Designing a minibinder against the probable Fe(2+)-trafficking protein

The target is the probable Fe(2+)-trafficking protein: MAHNVFCARYKQEMEGLDEPPFDSDFGHKIYNNVSKRAWGEWIEHQKMLLNEYRLQPWTPQAQEFLVEQMNQYFFGEGAQLPKEYVPPSPR

The starting binder is: MDLSGYSKKEIRFLIPIHKMLIRDTKMWLKEAIDNGDSKETINWYRSMAINLRIALKMMIAAVQ

Predicted structure:
């Protein structure tokens, strides 16, 4: 049987990823809830975000922004951020 | 890269994200070369890959 998930973005059963896209609870959430197609579209969207805003993805601030955008992209605006995500304190 | 003000827990959360970005950047670089994209675009991804690798080493060292 193909490895299918109920894709959070397309709201239907679709072929899932072969493995989590990264090694964390959030990576496993994506693996269980996001189709291979939706993930590929996110990769292109992520590329567009980096290029359009000239973000420096090696900075913690840019990576925090990308995590927030990824969560909204797949699960919708206002979706609960991953519990392991530690937002920066006012500094 | 400046990690001041970030706790080890915060940095540990970002390490897997960083590894994903390195993988994605390598793919985008290959695509840009294969598609014959501009030198500016190719150099953008090349610079990104270099800086991501340097920053990952710093993050890993910071959580030791």
């Amino acid at each position: 049987m193909a490895h299918n998930v109920f894709c959070a973005r397309y709201k239907q059963e679709m072929e899932g990823l072969d493995e989590p896209p990264f090694d964390s609870d959030f990576g496993h959430k994506i693996y269980n809830n996001v189709s291979k197609r939706a993930w590929g579209e996110w990769i292109e969207h992520q590329k567009m975000l980096l290029n359009e805003y000239r973000l420096q993805p090696w900075t913690p601030q840019a990576q925090e922004f990308l995590v927030e955008q990824m969560n909204q992209y797949f699960f919708g605006e206002g979706a609960q951020l991953p519990k392991e995500y530690v937002p920066p304190s006012p500094r | 890269m400046d990690l001041s003000g970030y706790s080890k827990k915060e940095i540990r959360f970002l390490i897997p994200i960083h590894k994903m970005l390195i993988r994605d950047t390598k793919m985008w670089l290959k695509e840009a070369i294969d598609n014959g994209d501009s030198k500016e675009t190719i150099n953008w991804y090349r610079s990104m890959a270099i800086n991501l690798r340097i920053a990952l080493k710093m993050m890993i060292a910071a959580v030791q």

Every structure and every change in binding described here is a computed prediction rather than a measurement.

Q: Round 1 makes L52V/M59F in the binder's second helix. What happens?

A: The modelled interface improves, and this design becomes the incumbent. L52 rests on target P57 and W58, while the smaller valine only grazes W58. F59 settles against target P60, which methionine hardly reaches. An aromatic ring against proline may explain the gain, but the two edits are not tested separately.

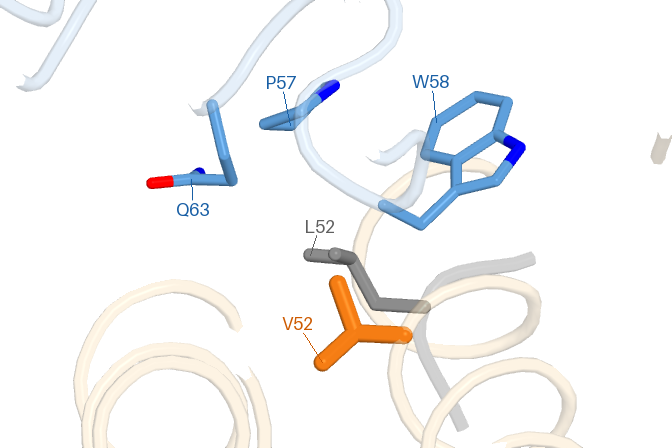
L52V beside target P57, W58 and Q63, with the old side chain gray, the new one orange and target residues blue. Throughout, dashed lines are the polar contacts of just the one model drawn; the description keeps to bonds found in a majority of the models.

Q: How does the binder fare with P16D/W44R, one edit in each helix?

A: The modelled interface deteriorates sharply, so the incumbent stays. Binder position 16 shifts from target D23 and S24 to F22 and D23, and placing one aspartate beside another may cause repulsion. R44 gives up tryptophan's hydrogen bond to target N51 and its contact with R54 and L55.

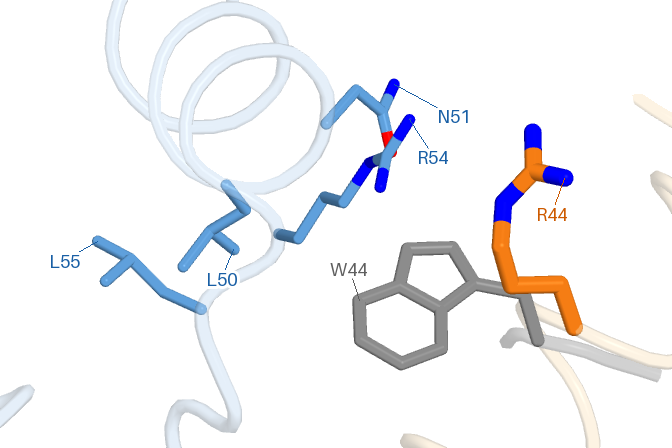
W44R with target L50, N51, R54 and L55.

Q: What follows from I17V/N51I, in the first and second helices?

A: A large deterioration follows, and both edits are dropped. In the incumbent, I17 touches target F22 and binder N51 lies against target W58. The variant cannot be placed reliably on the target, so its contacts offer no explanation.

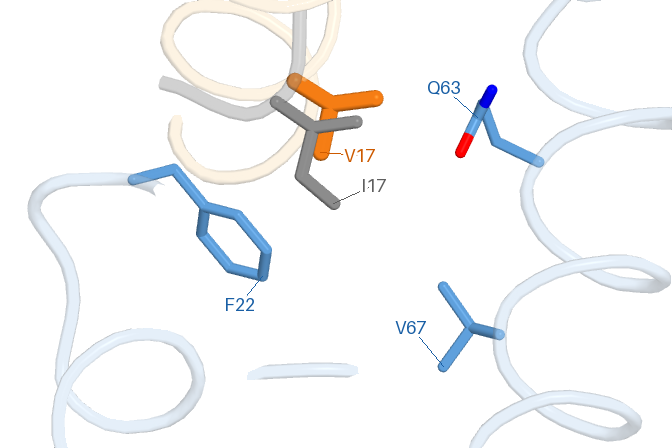
I17V overlaid on the earlier design's pose, near target F22, Q63 and V67.

Q: Round 4 pairs a first-helix edit with one seen before, giving W28Y/W44R. What is the result?

A: The modelled interface improves, and both edits are carried forward. Y28 keeps tryptophan's packing against target I43, K47 and L50, and adds hydrogen bonds to Q46 and the I43 backbone. R44 hydrogen-bonds to target N51, though near the like-charged R54. Tyrosine's combination of ring and hydroxyl plausibly helps, and P16D now looks the likelier problem in round 2.

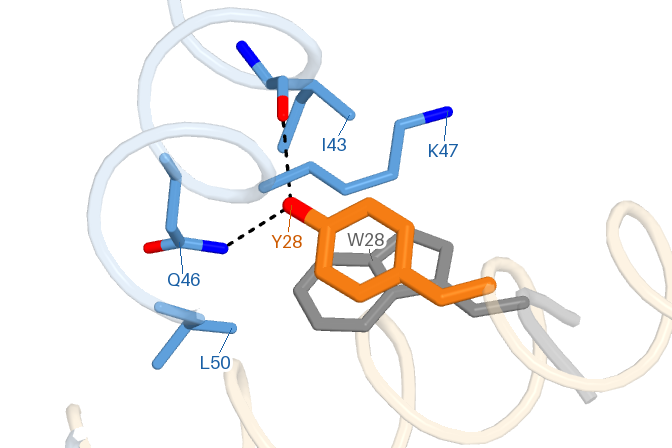
W28Y among target I43, Q46, K47 and L50.

Q: E10R/Y28R puts two arginines into the first helix. How does the model respond?

A: The interface deteriorates severely, and the incumbent stands. No dependable pose emerges. Replacing E10 could relieve repulsion from target E64, but R28 removes the packed ring and brings positive charge toward target K47, which may cost much more.

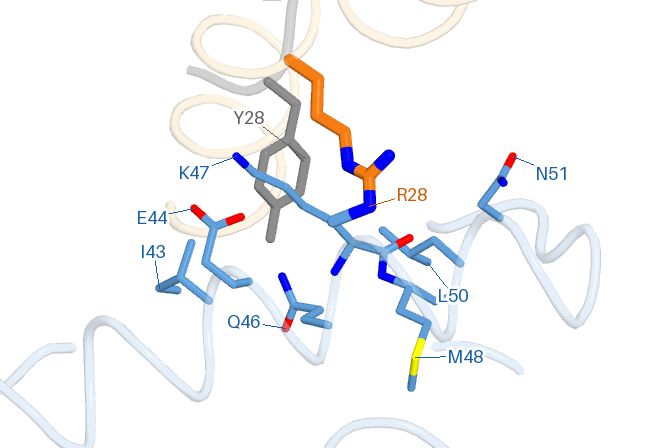
Y28R with nearby target residues, including I43, Q46, K47 and L50.

Q: What does Y6Q/Y45K do, replacing tyrosines in the opening loop and second helix?

A: It makes the modelled interface deteriorate greatly and is discarded. In the incumbent, Y6 lies across target P60, Q61 and E64 and hydrogen-bonds to E64, while Y45 meets target K47 and bonds to N51. The variant's placement is uncertain, so lost ring packing and repulsion between binder K45 and target K47 are only possible causes.

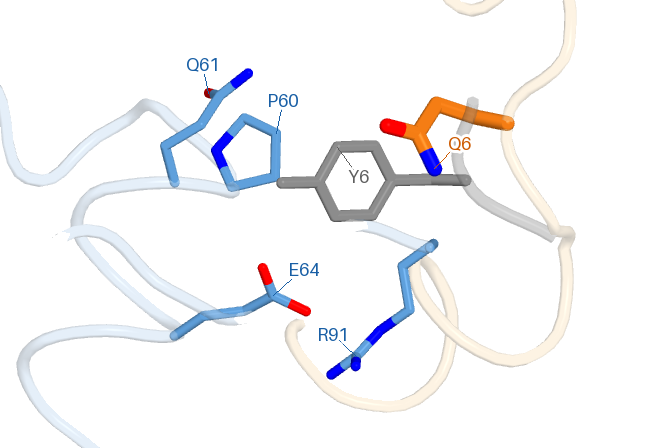
Y6Q superimposed on the earlier design's pose, with target P60, Q61, E64 and R91.

Q: Round 7 shrinks a side chain in each helix with D24G/F59L. What happens?

A: The modelled interface deteriorates steeply, and neither edit is kept. D24's hydrogen bond to target Q46 and F59's packing against target P60 both disappear, and neither replacement holds a lasting contact. Glycine may also destabilize the first helix.

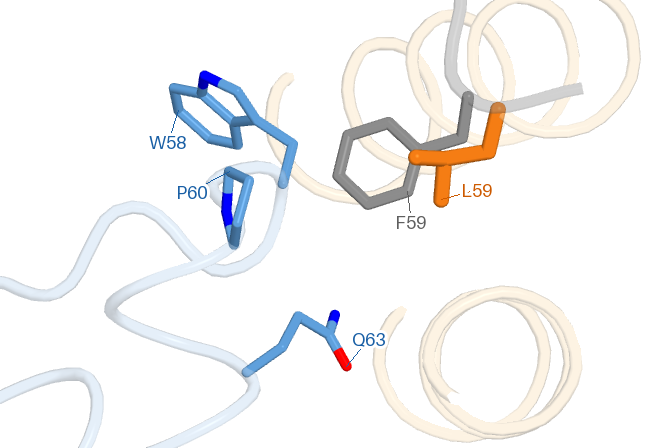
F59L near target W58, P60 and Q63.

Q: How does H18F/L21I, on neighboring turns of the first helix, compare with the incumbent?

A: It brings a major deterioration and is set aside. H18 hydrogen-bonds to target Q63, and L21 fits against target Q63 and L66. Phenylalanine cannot make that bond and isoleucine branches closer to the backbone, but without a trustworthy pose the cause stays open.

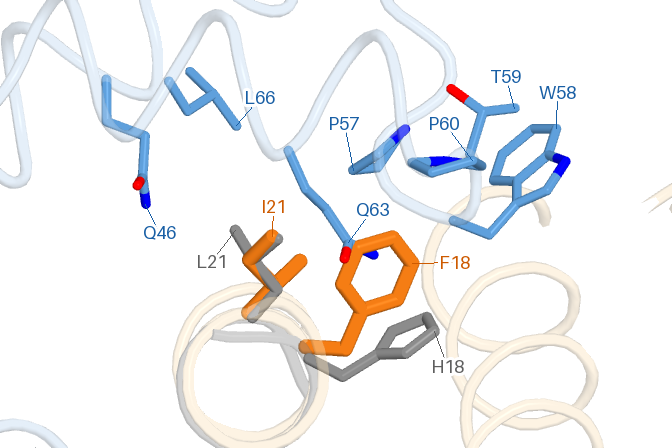
H18F/L21I overlaid on the earlier design's pose, with target residues including W58, P60, Q63 and L66.

Q: Round 9 tries H18N/M27I, also in the first helix. What is the outcome?

A: The modelled interface improves, making this the incumbent. The compact, polar N18 preserves histidine's hydrogen bond and packing with target Q63. M27 only brushes target I43, and I27 has no persistent partner. Binder F59 gains contact with target Q63, but these small shifts do not clearly explain the gain.

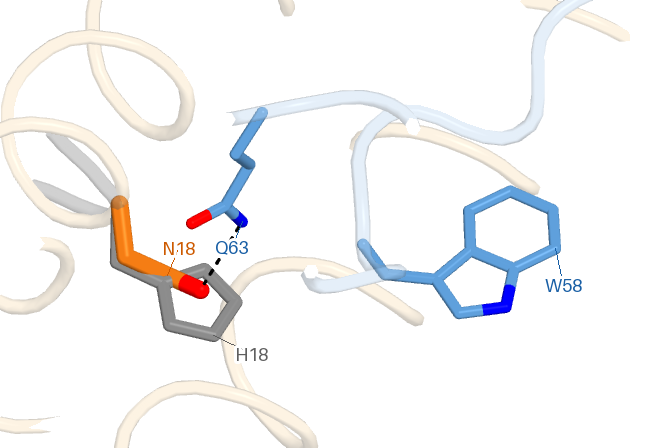
H18N beside target W58 and Q63.

Q: What comes of Y6F/M48F, in the opening loop and second helix?

A: The modelled interface is essentially unchanged, so the incumbent remains. F6 loses the hydrogen bond to target E64 but keeps tyrosine's packing and reaches R91, suggesting that the hydroxyl is dispensable. Like methionine, F48 covers target L50, P57 and W58.

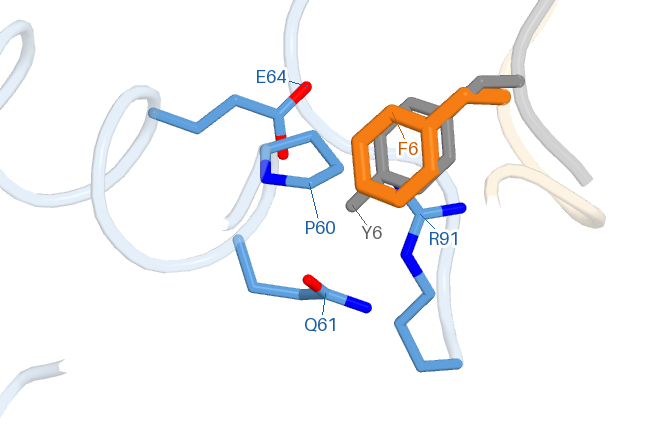
Y6F with target P60, Q61, E64 and R91.

Q: E31F/Y45F places a phenylalanine in each helix. How does it fare?

A: The modelled interface holds level, and the edits are not adopted. Binder position 31 loses both a salt bridge to target K47 and an unfavorable approach to E44, effects that may cancel. F45 still leans on target K47, without tyrosine's hydrogen bond to N51.

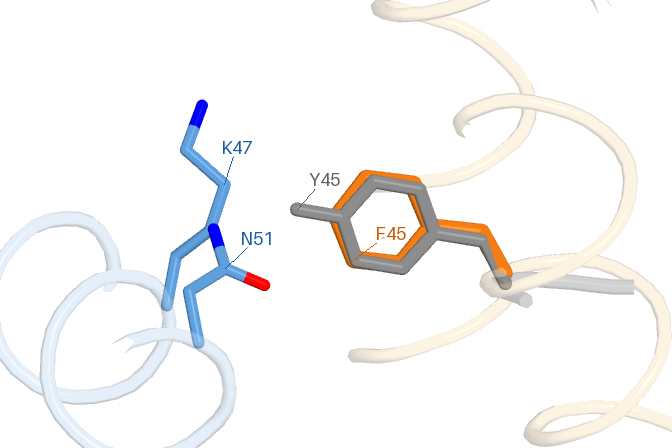
Y45F next to target K47 and N51.

Q: Round 12 makes N18H/D24W in the first helix. What happens?

A: The modelled interface deteriorates heavily, and the incumbent is retained. H18 engages target Q63 as asparagine does. W24 trades the hydrogen bond to target Q46 for contact with I43, and binder M20 loses target M70. Since earlier incumbents carry H18, tryptophan's bulk is the likelier cause.

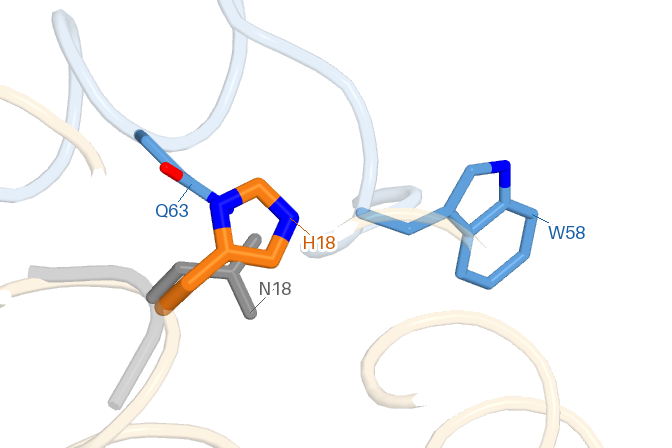
N18H with target W58 and Q63.

Q: What is the effect of N18D/V52L, which adds an acid to the first helix and restores a leucine in the second?

A: There is little change in the modelled interface, and neither edit is taken up. D18 retains the hydrogen bond to target Q63, and L52 touches target P57 and W58, as valine does in the incumbent. Some packing elsewhere slips, including binder M48 against target L50, at no evident cost.

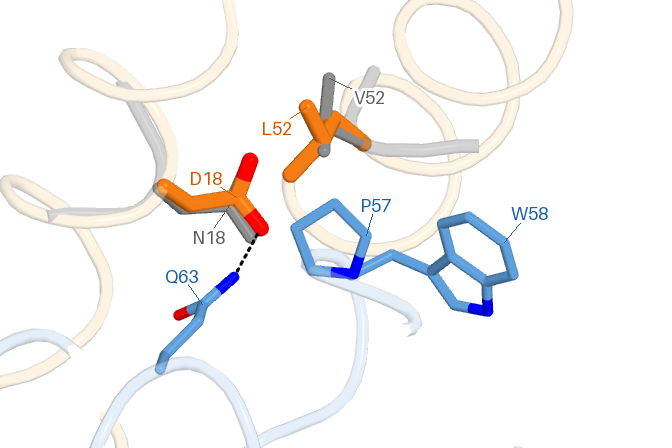
N18D/V52L around target P57, W58 and Q63.

Q: How does the model treat D24Q/N51K, a polar swap in each helix?

A: The interface stays about the same, and the incumbent continues. Q24 touches target I43 instead of bonding to Q46, while K51 lies against target W58 as asparagine does. The Q46 bond therefore seems replaceable, which suggests that its loss alone does not explain rounds 7 and 12.

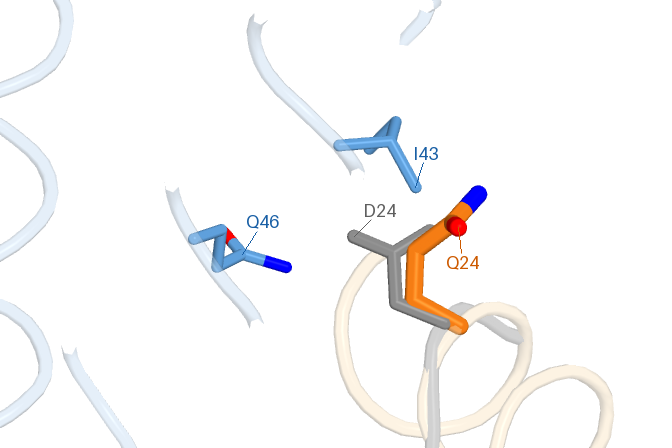
D24Q beside target I43 and Q46.

Q: Round 15 alters the chain's first residue and the first helix with M1W/Y28L. What results?

A: The modelled interface deteriorates, and the pair is dropped. W1 keeps target W58 but loses P60. L28 retains only target K47, giving up tyrosine's hydrogen bonds and its packing with I43 and L50. Binder E31 also loses its salt bridge. Leucine probably fills this site less well, although W1 may contribute.

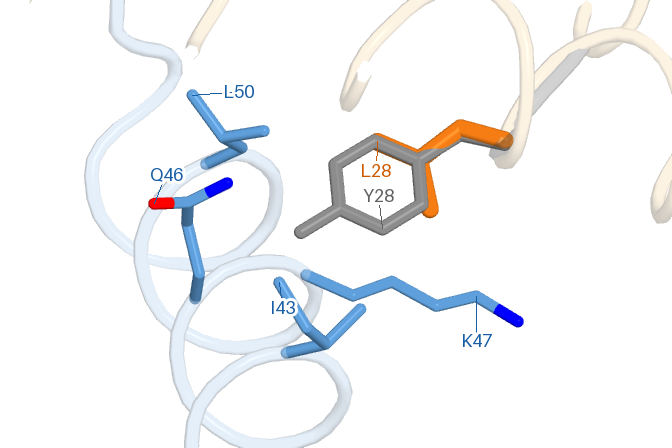
Y28L among target I43, Q46, K47 and L50.

Q: What about S4D/M20W, in the opening loop and first helix?

A: This pair makes the modelled interface deteriorate and is not kept. S4 has no stable partner, and D4 merely skims target P60 and Q61. W20 keeps methionine's contacts with target F22, W39 and M70 and adds Q46, yet binder M1, L3 and Y28 each lose an interaction. The larger ring may nudge the binder out of position.

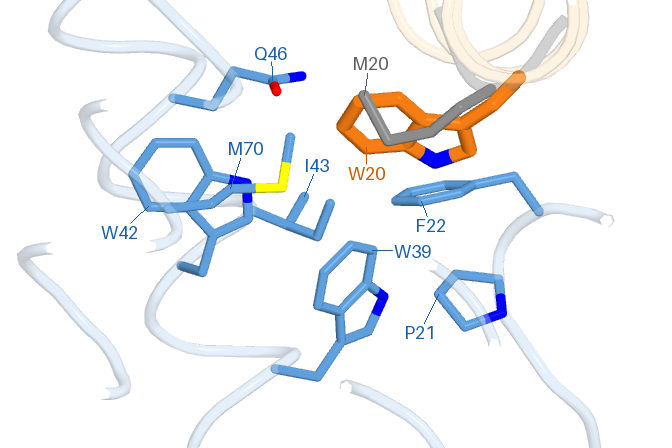
M20W with target residues including F22, W39, Q46 and M70.

Q: F13M/L14K changes adjacent residues in the first helix. How does it compare?

A: The modelled interface comes out roughly even, leaving the incumbent in place. M13 lets go of phenylalanine's partners, target V67, E84 and Y85. K14 loses leucine's contact with target Q63 but keeps P60 and forms a salt bridge with E64, which may compensate.

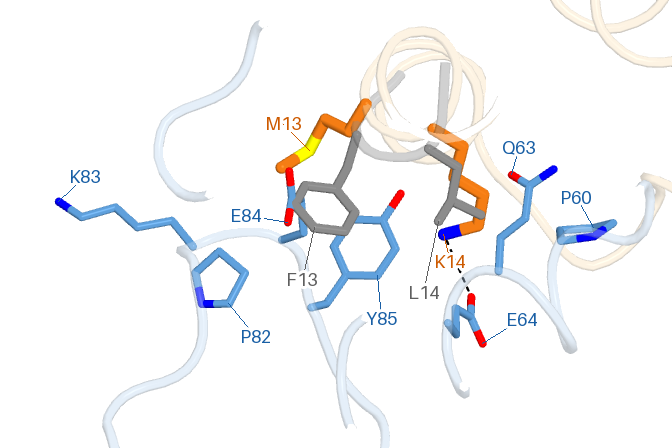
F13M/L14K near target residues including P60, E64, E84 and Y85.

Q: Round 18 edits both helices with Y28D/A55F. What happens?

A: The modelled interface deteriorates drastically, and both edits are rejected. No credible bound arrangement is found. Aspartate removes the ring that covers target I43, K47 and L50, while phenylalanine may crowd target W58 where alanine fits. Either could be responsible.

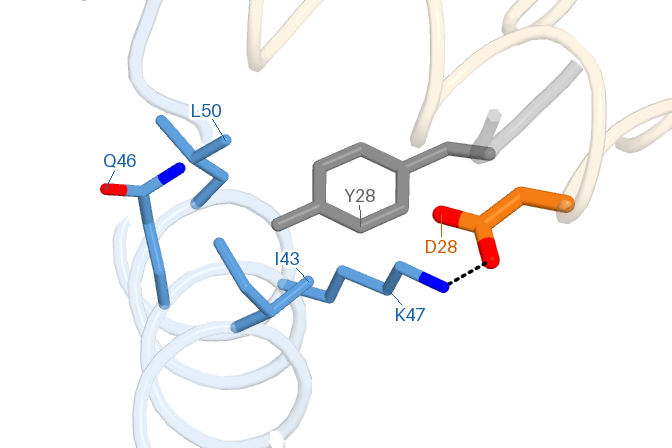
Y28D with target I43, Q46, K47 and L50.

Q: What does F13L/A55V, a hydrophobic swap in each helix, produce?

A: It leaves the modelled interface much as it is, and the incumbent stays. L13 loses phenylalanine's contacts with target V67, E84 and Y85, again suggesting that they matter little. V55 meets target W58 as alanine does. Binder N18 also loses its hydrogen bond to target Q63 without an apparent penalty.

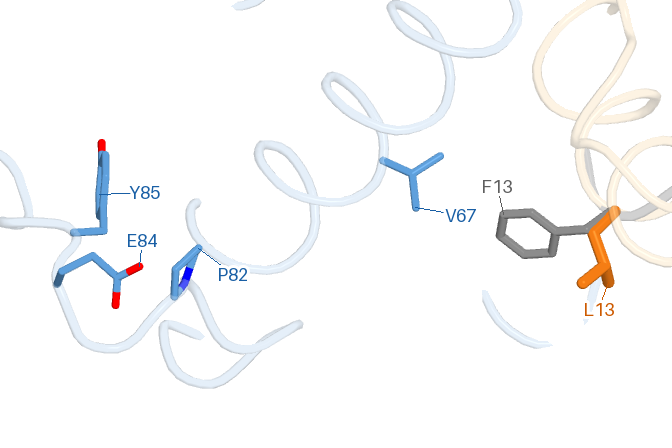
F13L beside target V67, P82, E84 and Y85.

The best design overall carries H18N/M27I/W28Y/W44R/L52V/M59F, and its confidently modelled interface is greatly improved over the start: MDLSGYSKKEIRFLIPINKMLIRDTKIYLKEAIDNGDSKETINRYRSMAINVRIALKMFIAAVQ

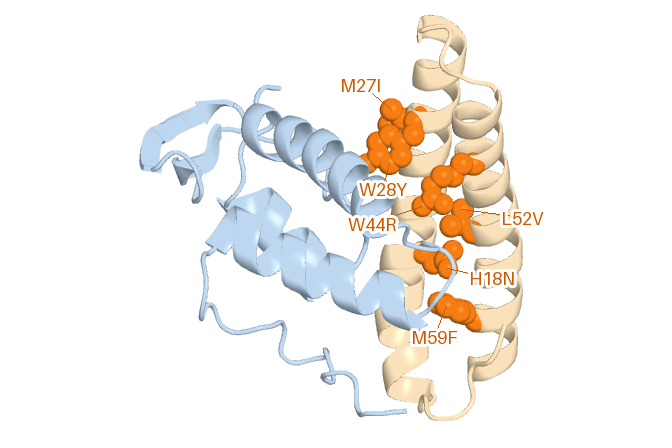
The whole final complex, with the target pale blue, the binder pale orange and side chains that differ from the start as orange spheres.

The predictions favor a binder that covers three patches of this target, although paired edits make each position's role an inference. At target I43, Q46, K47 and L50, they favor tyrosine at binder position 28, which both packs and hydrogen-bonds. Designs with leucine, arginine or aspartate there all fare worse.

Along the target loop bearing P57, W58 and P60, they favor mostly hydrophobic binder side chains: aromatic rings at 6 and 59, methionine or phenylalanine at 48, valine or leucine at 52, and a small residue at 55. Around target F22, W39, Q63, L66 and M70, they favor keeping binder I17, M20 and L21, with a compact polar residue such as asparagine or aspartate at 18.

Binder positions 13 and 31 appear more forgiving, and position 45 accepts tyrosine or phenylalanine. The predictions argue against glycine at binder position 24, large rings at 20, 24 or 55, and new charges at 16 or 45 that face like charges on target D23 or K47.